# A minibinder on the strands of a PilZ domain

The surface covered by the binder was a set of strands and adjoining loops on a PilZ domain-containing protein from Oricola, possibly one domain of a larger protein. It offered exposed backbone, a hydrophobic patch and charges of both signs. The binder was a 63-residue miniprotein that met it with two helices and the loop between them.

Target sequence: MDQRSATRHDARMFIKIRNGTYDQGAMVVDISRTGMGVEMHDTRNMRIGDRVEVHSEKLGFLNGQIRWVRGNRLGILFDMNSNNAAKIAGFFKYYHR

Starting binder: SYFEKLSKKEKNNVKFPLNLGFKRDVPLEEFIIGVRLIVKDKKIAKEVIKEVRKEYEKRKKKQ

Predicted starting complex, target first:
């Protein structure tokens, strides 16, 4: 249950994150079925609880919420809805290691 | 270089993630994806991709 949903996979893919009026290029460093850790240049306008859009060629367009910020990295929890679940399942089906 | 022709916003959003990509040794495909996500002007994006390819090949030769 908890281990399966929290299993993290290393990643090295570019995405764009939009937070309100700010969009910023970022690199996904790890990903699970429930969220991702990303690295970016500037996290000063990224606050825990902020709702963000993730734009990814491989994952598609996802919504989520910032759950932690540490230096130039942040964690995003995906919104739990059927559209996001389908996109995430598709990603792991075709890009799973 | 075509990096200097980018808008200030695009320049900030492209330059630093590309540097991360080289630092993390990502495949060339990911650099191309990154530029297309960030650089909206297709003509400029194409030229920036050419510059990224050259830099990628240069670093591969030094390995």
């Amino acid at each position: 249950m908890d281990q399966r949903s929290a299993t993290r996979h290393d990643a090295r893919m570019f995405i764009k994150i939009r937070n309100g009026t700010y969009d910023q290029g970022a690199m996904v460093v790890d990903i699970s079925r429930t969220g991702m850790g990303v690295e970016m240049h500037d996290t000063r306008n990224m606050r825990i609880g902020d709702r963000v859009e993730v734009h990814s060629e491989k994952l598609g367009f996802l919504n989520g919420q910032i759950r932690w910020v540490r230096g130039n990295r942040l964690g995003i929890l995906f919104d739990m809805n059927s559209n996001n679940a389908a996109k995430i399942a598709g990603f792991f089906k075709y890009y799973h290691r | 270089s075509y990096f200097e022709k980018l808008s200030k916003k695009e320049k900030n959003n492209v330059k630093f993630p590309l540097n991360l990509g080289f630092k993390r040794d990502v495949p060339l495909e990911e650099f191309i994806i990154g530029v297309r996500l960030i650089v909206k002007d297709k003509k400029i994006a194409k030229e920036v991709i050419k510059e990224v390819r050259k830099e990628y090949e240069k670093r591969k030769k030094k390995q």

The binding verdicts here came from evaluating interfaces in predicted structures, so structures and outcomes alike were computed, not measured. Each candidate was made from the working design, the best one so far, and compared with it.

## The helices over the central strands

The first candidate changed L to V at position 20, where the leucine in the binder's first helix rested against target E39. The prediction left it about as potent at binding as the starting design. The valine touched target M27 instead, apparently trading one contact for another of similar worth. The replacement was not kept.

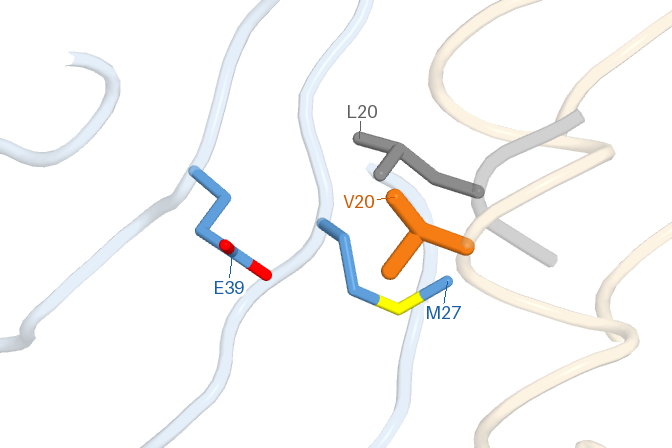
L to V at position 20 near target M27 and E39, with the old side chain gray, the new one orange and target residues blue. These views use one predicted model apiece and draw its polar contacts as dashes; the text counts only contacts that most of the models share.

The next candidate changed P to A at position 17 and I to T at position 33. The proline lay against target F14 and G25, and the isoleucine, in the second helix, against target E57. The predicted binding outlook was positive, and both replacements entered the working design. The alanine kept the F14 contact, the threonine added a hydrogen bond to E57, and binder R36 formed a salt bridge with the same glutamate. Alanine suits a helix better than proline, and a hydroxyl suits a carboxylate, so either could have helped.

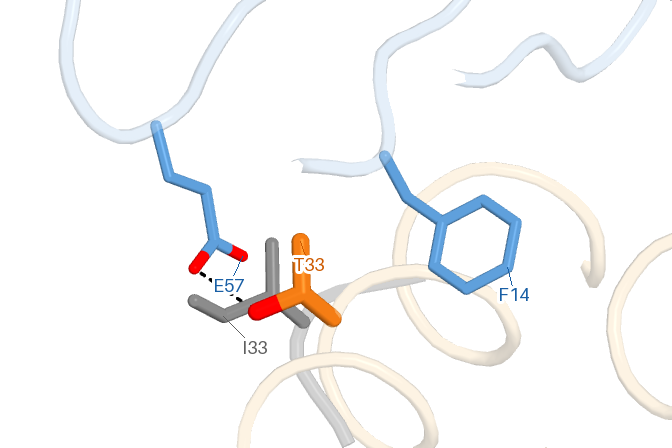
I to T at position 33, with target F14 and E57.

Then came L to F at position 20 and F to Y at position 31. The leucine now touched target M27 and E39, while the phenylalanine only grazed target F14. Under these replacements, predicted affinity moved downward, and they were dropped. The new ring at position 20 also reached target V29, but binder R24 lost M27, and the tyrosine found no lasting partner. The larger ring may have crowded its neighbor.

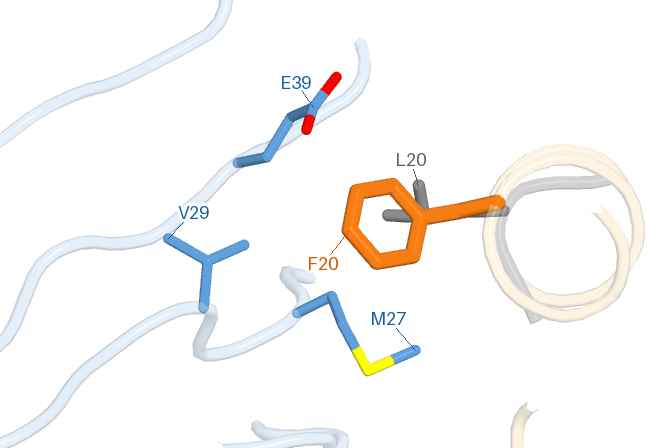
L to F at position 20, with target M27, V29 and E39.

Another candidate changed F to D at position 16 and K to F at position 23. The phenylalanine covered target E39, M40 and H41, whereas the lysine had no consistent contact. The pair rendered the binder far less potent in the prediction and was rejected. The aspartate reached only H41, the new phenylalanine brushed E39, and binder K9 lost its bonds to target D23. Swapping a broad ring for a small acid near E39 was a plausible cause.

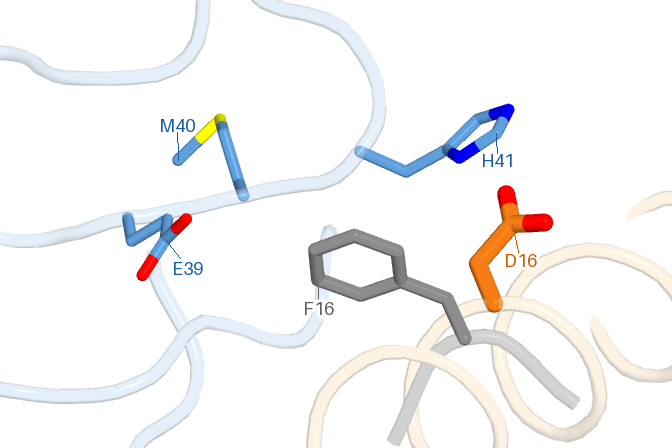
F to D at position 16, with target E39, M40 and H41.

## The second helix at the strand edge

L to Q at position 20 was paired with E to R at position 30. The leucine lay on target M27 and E39. The glutamate touched target M13, hydrogen bonded to the backbone of target F14 and formed a salt bridge with target K58. The computed outlook was strongly negative, and neither replacement was kept. The binder could not be placed reliably, so its new contacts were unknown. Arginine might have been repelled by K58, and glutamine might have suited M27 poorly.

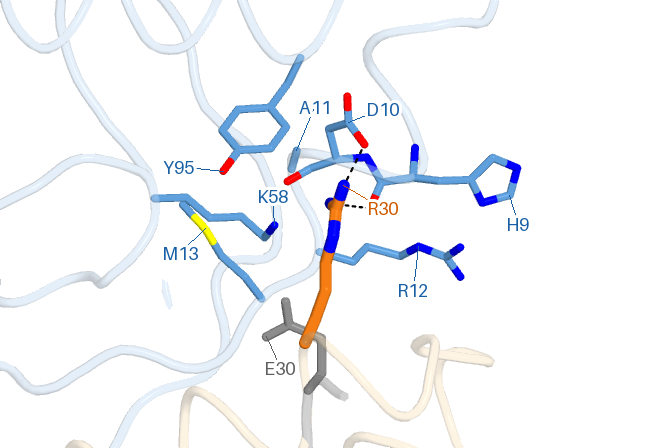
E to R at position 30, with target residues including R12, M13 and K58.

The following candidate changed F to L at position 31, on the fringe of target F14, and T to I at position 33, where the threonine hydrogen bonded to target E57. Predicted affinity hardly moved, and the working design stood. The leucine remained peripheral, the isoleucine touched E57 without the hydrogen bond, and binder L37 gained contact with F14. That bond therefore seemed dispensable, unless the other changes made up for it.

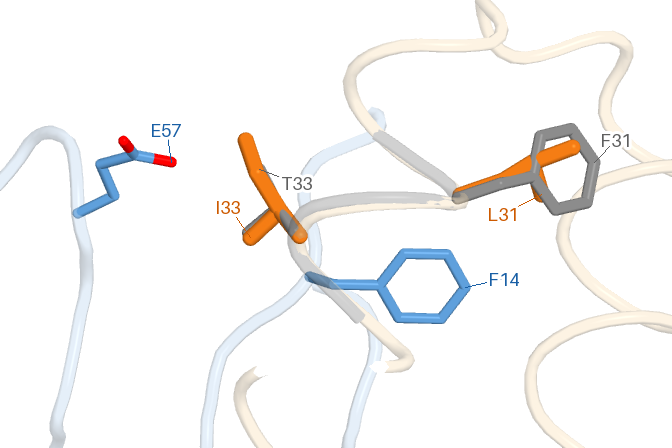
T to I at position 33 and F to L at position 31, with target F14 and E57.

Next were E to Q at position 30 and F to A at position 31. The glutamate engaged target M13, F14 and K58, and the phenylalanine skimmed F14. The binder was expected to be less potent, so both were set aside. Glutamine preserved the M13 contact and the backbone hydrogen bond but could not form the salt bridge, while alanine stayed marginal. This suggested that the negative charge mattered, although binder K9 also lost its salt bridge with target D23.

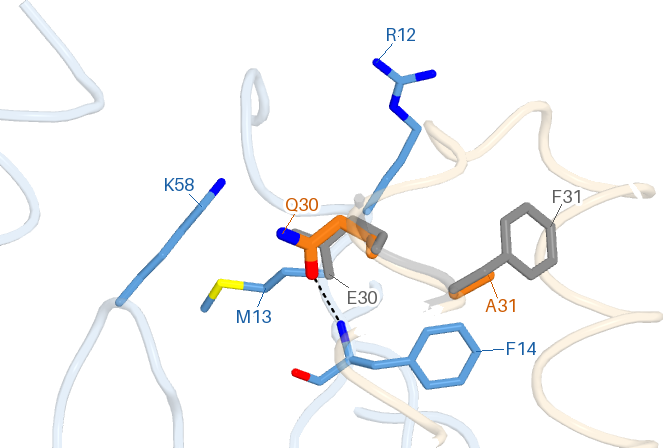
E to Q at position 30 and F to A at position 31, with target R12, M13, F14 and K58.

## Around the hydrophobic patch

L to V at position 20 returned, now in a binder carrying A17 and T33, where the leucine touched target M27 and E39. Its predicted outlook was positive, and V20 joined the working design. The valine sat against both F14 and M27 of the target, while binder K23 gained a salt bridge with E39 and binder N13 a hydrogen bond to the backbone of target G25. The same replacement had earlier been neutral. Perhaps alanine in place of proline, one helical turn away, let it settle against F14.

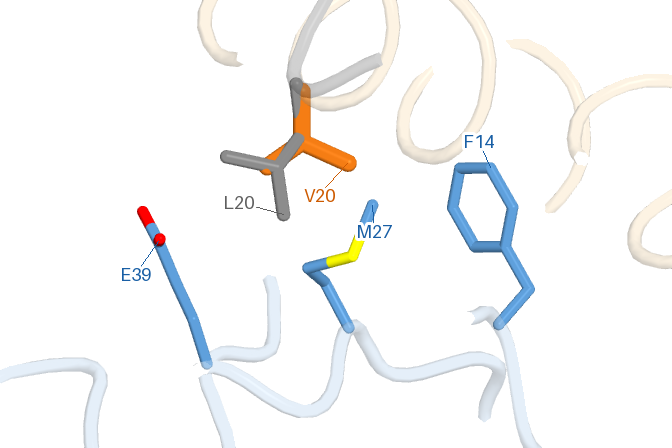
L to V at position 20, with target F14, M27 and E39.

The next candidate changed R to H at position 24 and E to G at position 30. The arginine touched target V29, formed a salt bridge with target E39 and bonded through its backbone to target R12. The glutamate engaged target M13, F14 and K58. Under this pair, computed affinity fell steeply, and the candidate was discarded. No trustworthy bound arrangement emerged. Removing both salt bridges probably contributed, and glycine may also have loosened the second helix.

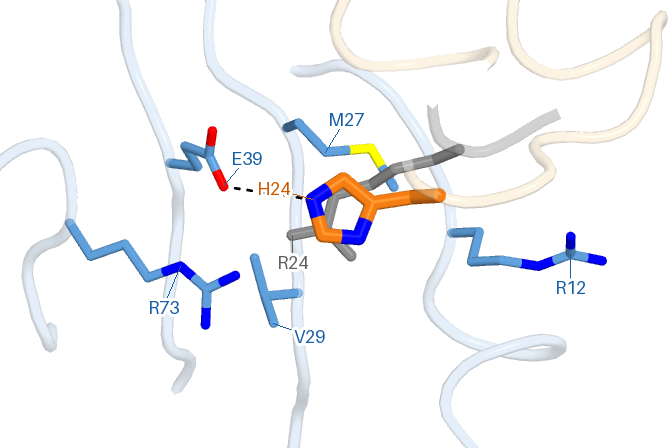
R to H at position 24, with target R12, M27, V29, E39 and R73.

G to E at position 21 came with K to R at position 23. The glycine lay just within reach of target F14 and M27, and the lysine paired with target E39. These replacements made the binder far less potent in the prediction and were not retained. Neither new residue held a contact, and binder V20 and E30 both lost their packing against F14. A charged side chain where glycine had left room may have disturbed the fit over the hydrophobic patch.

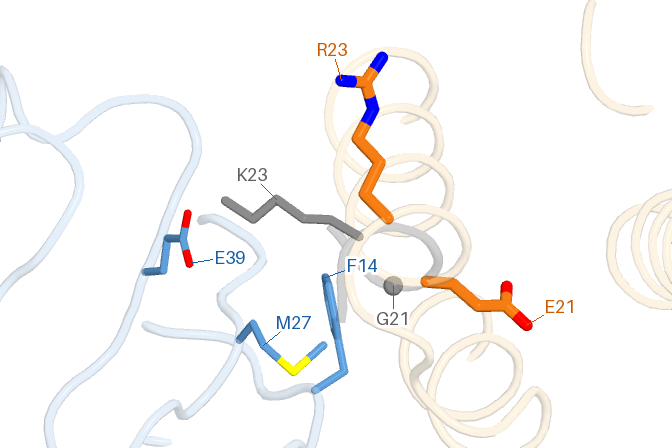
G to E at position 21 and K to R at position 23, with target F14, M27 and E39.

## The margins of the interface

One candidate changed F to L at position 3, near the binder's N terminus, and K to L at position 60, in its third helix. Neither original residue had a regular partner on the target. The modelled outlook was strongly negative, and the working design stayed. The leucines also made no lasting contact, yet binder K23 lost its bridge to target E39 and binder E30 its packing against target F14. Direct contacts did not explain the result; an effect on the binder's own fold was possible.

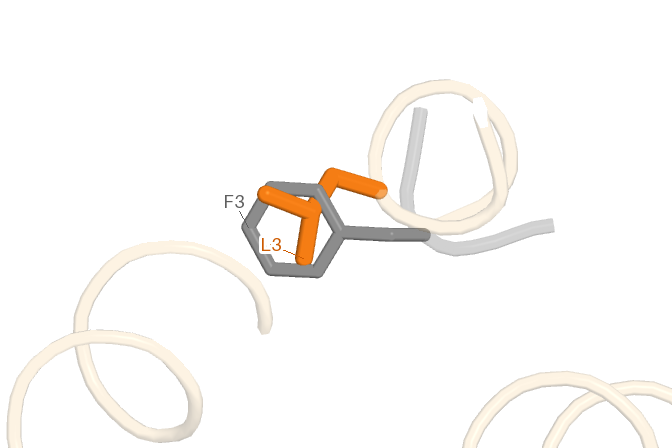
F to L at position 3, with the old binder laid onto the new pose and no target residue near enough to draw.

Another changed N to E at position 13 and L to N at position 37. The asparagine touched target Q24 and hydrogen bonded to the backbone of target G25. The leucine lay against target I15 and bonded through its own backbone to target K16. Predicted affinity moved upward, and both replacements were carried forward.

The glutamate kept its predecessor's contacts, while the new asparagine hydrogen bonded to the I15 backbone and rested on K16. Binder K9, N12 and R24 gained contacts with target Y22, H41 and R12, respectively, although binder K23 and R36 lost their salt bridges. An amide suits exposed strand backbone, but the gain could equally have come from a broader resettling of the binder.

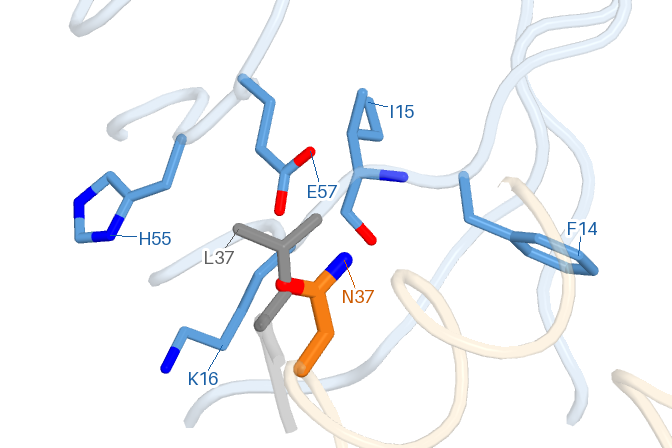
L to N at position 37, with target F14, I15, K16, H55 and E57.

E to Y at position 30 was then tried alone, replacing the glutamate that touched target M13, bonded to the F14 backbone and paired with K58. The binder was predicted to be far less potent, and the glutamate stayed. Tyrosine spread over target M13, F14 and M27 but made neither polar interaction. Binder V20 also lost F14, and binder N37 its bond to target I15. Here a single replacement accounted for the loss, and added hydrophobic contact seemed a poor substitute for the carboxylate.

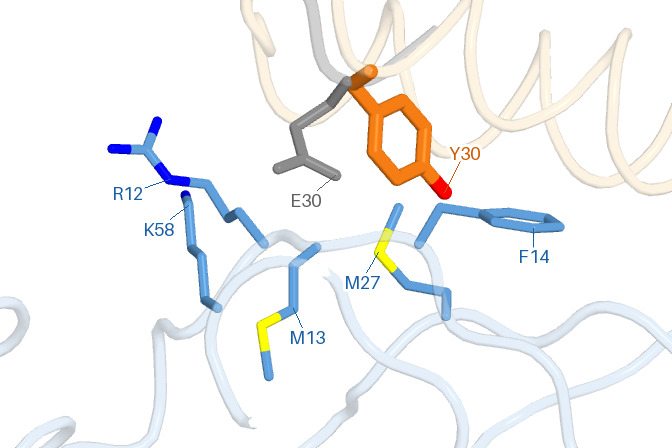
E to Y at position 30, with target R12, M13, F14, M27 and K58.

N to K at position 12 was combined with F to R at position 16. The asparagine touched target H41, and the phenylalanine covered target E39, M40 and H41. The predicted outlook was strongly negative, and both were rejected. The binder's position was too uncertain for contacts to be read. With the earlier aspartate, this suggested that position 16 preferred a hydrophobic ring to either charge, though neither replacement was tested alone.

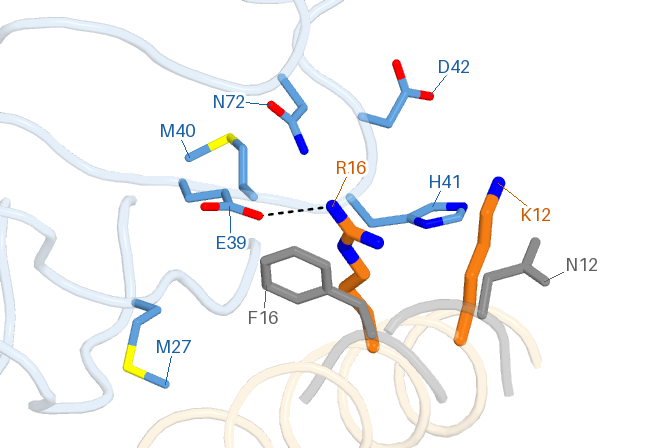
F to R at position 16 and N to K at position 12, with target residues including E39, M40 and H41.

## The connecting loop and its flanking helices

A further candidate changed R to W at position 24 and N to Y at position 37. The arginine spanned target R12, M27 and V29 and paired with E39, despite lying near the like-charged R73. The asparagine engaged target I15 and K16. Under these replacements, computed affinity moved downward, so they were dropped. Tryptophan kept only R12, while tyrosine touched target F14, I15 and K16 and bonded to the E57 backbone. Binder K23 took over the E39 bridge, but these gains apparently did not offset losing the arginine's long reach.

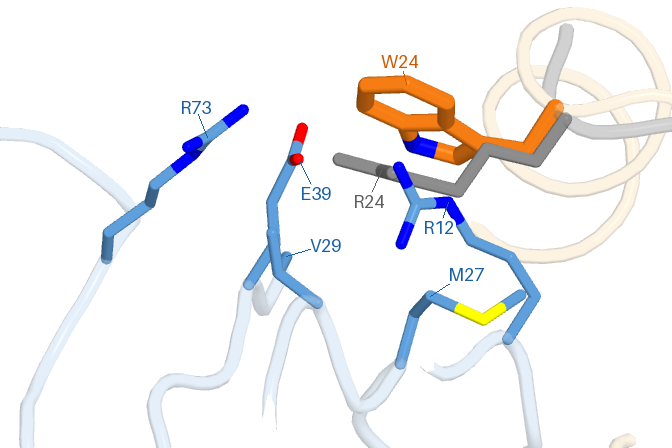
R to W at position 24, with target R12, M27, V29, E39 and R73.

In the binder's loop, D to Y at position 25 accompanied V to D at position 26. The aspartate's backbone hydrogen bonded to target R12, and the valine lay against the same arginine. The pair left the binder far less potent in the prediction and was not kept. The tyrosine held no contact, the new aspartate only skimmed target R12 and M27, and binder V20 lost target F14. Offering R12 an acid did not suffice, perhaps because the loop's shape mattered more.

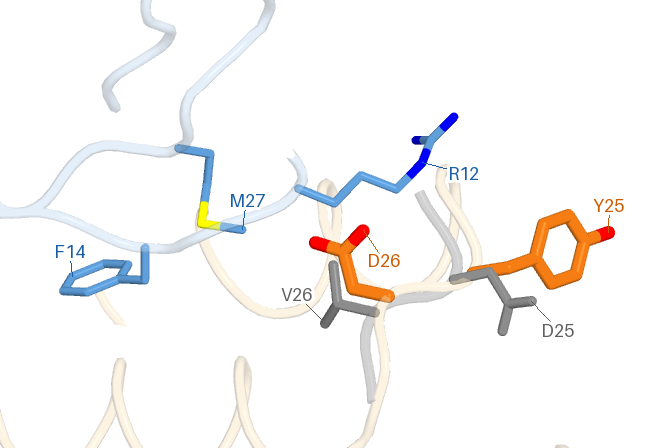
V to D at position 26 and D to Y at position 25, with target R12, F14 and M27.

V to A at position 20 was paired with I to F at position 38. The valine touched target F14 and M27, and the isoleucine grazed target G25. The predicted outlook was neutral, leaving the working design unchanged. Alanine kept only M27, while phenylalanine reached target F14, K16 and G25. Binder T33 and N37 lost their hydrogen bonds, so gains and losses may have cancelled.

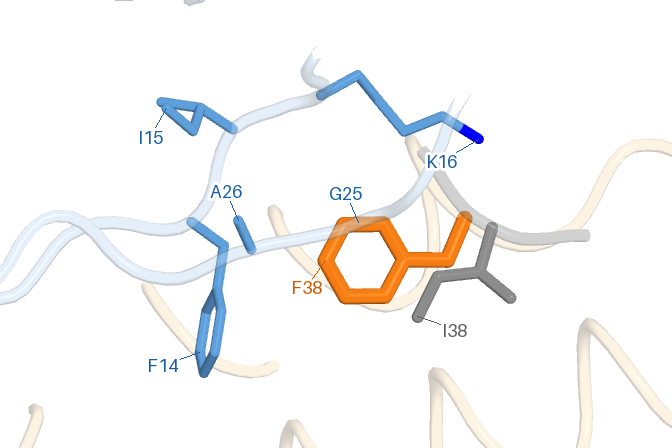
I to F at position 38, with target F14, I15, K16, G25 and A26.

Then came N to D at position 12, beside target H41, and N to H at position 37, where the asparagine bonded to the backbone of target I15 and touched K16. Predicted affinity stayed about level, and neither replacement was adopted. Aspartate retained H41, and histidine lay against I15 and K16 without the hydrogen bond. That bond thus appeared replaceable by packing.

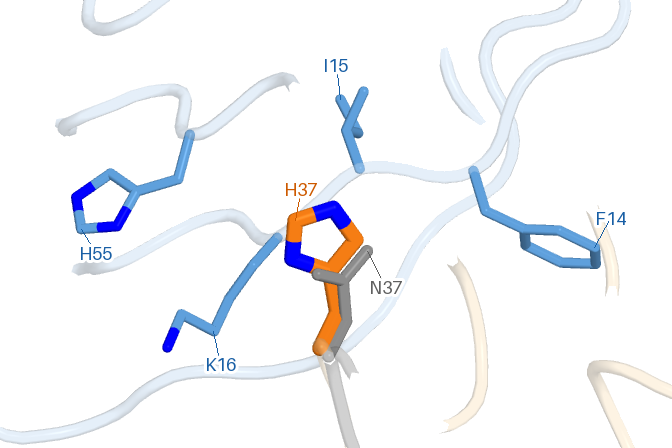
N to H at position 37, with target F14, I15, K16 and H55.

The best design overall carried E13, A17, V20, T33 and N37. It was predicted to bind far better than the starting design, with a confidently modelled interface.

Final binder: SYFEKLSKKEKNEVKFALNVGFKRDVPLEEFITGVRNIVKDKKIAKEVIKEVRKEYEKRKKKQ

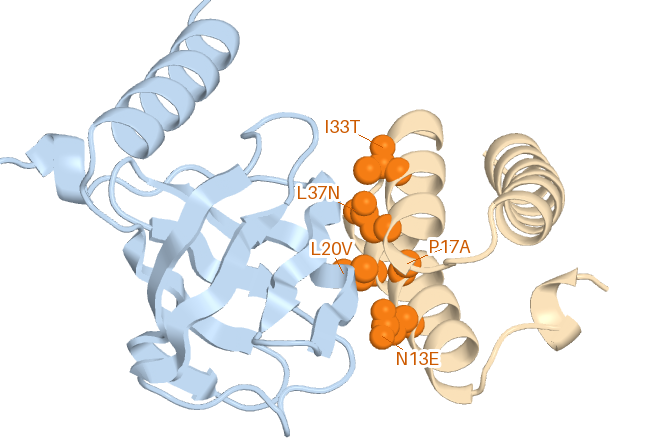
The final complex, with the target pale blue, the binder pale orange and the side chains that differ from the start as orange spheres.

## What this surface wants

The predictions favored a glutamate at binder position 30, pairing with target K58 and bonding to the F14 backbone. Every candidate that replaced it fared worse. They also favored a hydrophobic ring at position 16 over target E39, M40 and H41, an arginine at position 24 reaching E39, and the original D25 and V26 beside target R12, though the evidence for these came from paired replacements.

Over target F14 and M27, the predictions favored small side chains at binder positions 17, 20 and 21, with the value of valine depending on its context. At the margins, binder K9 paired with target D23 and binder E13 bonded to the G25 backbone, while positions 12, 33 and 37 tolerated some variation. The changes to avoid were bulk or charge crowded onto the hydrophobic patch, a charge at position 16, and any trade of the position 30 carboxylate for extra packing. Even replacements away from the interface could not be assumed harmless.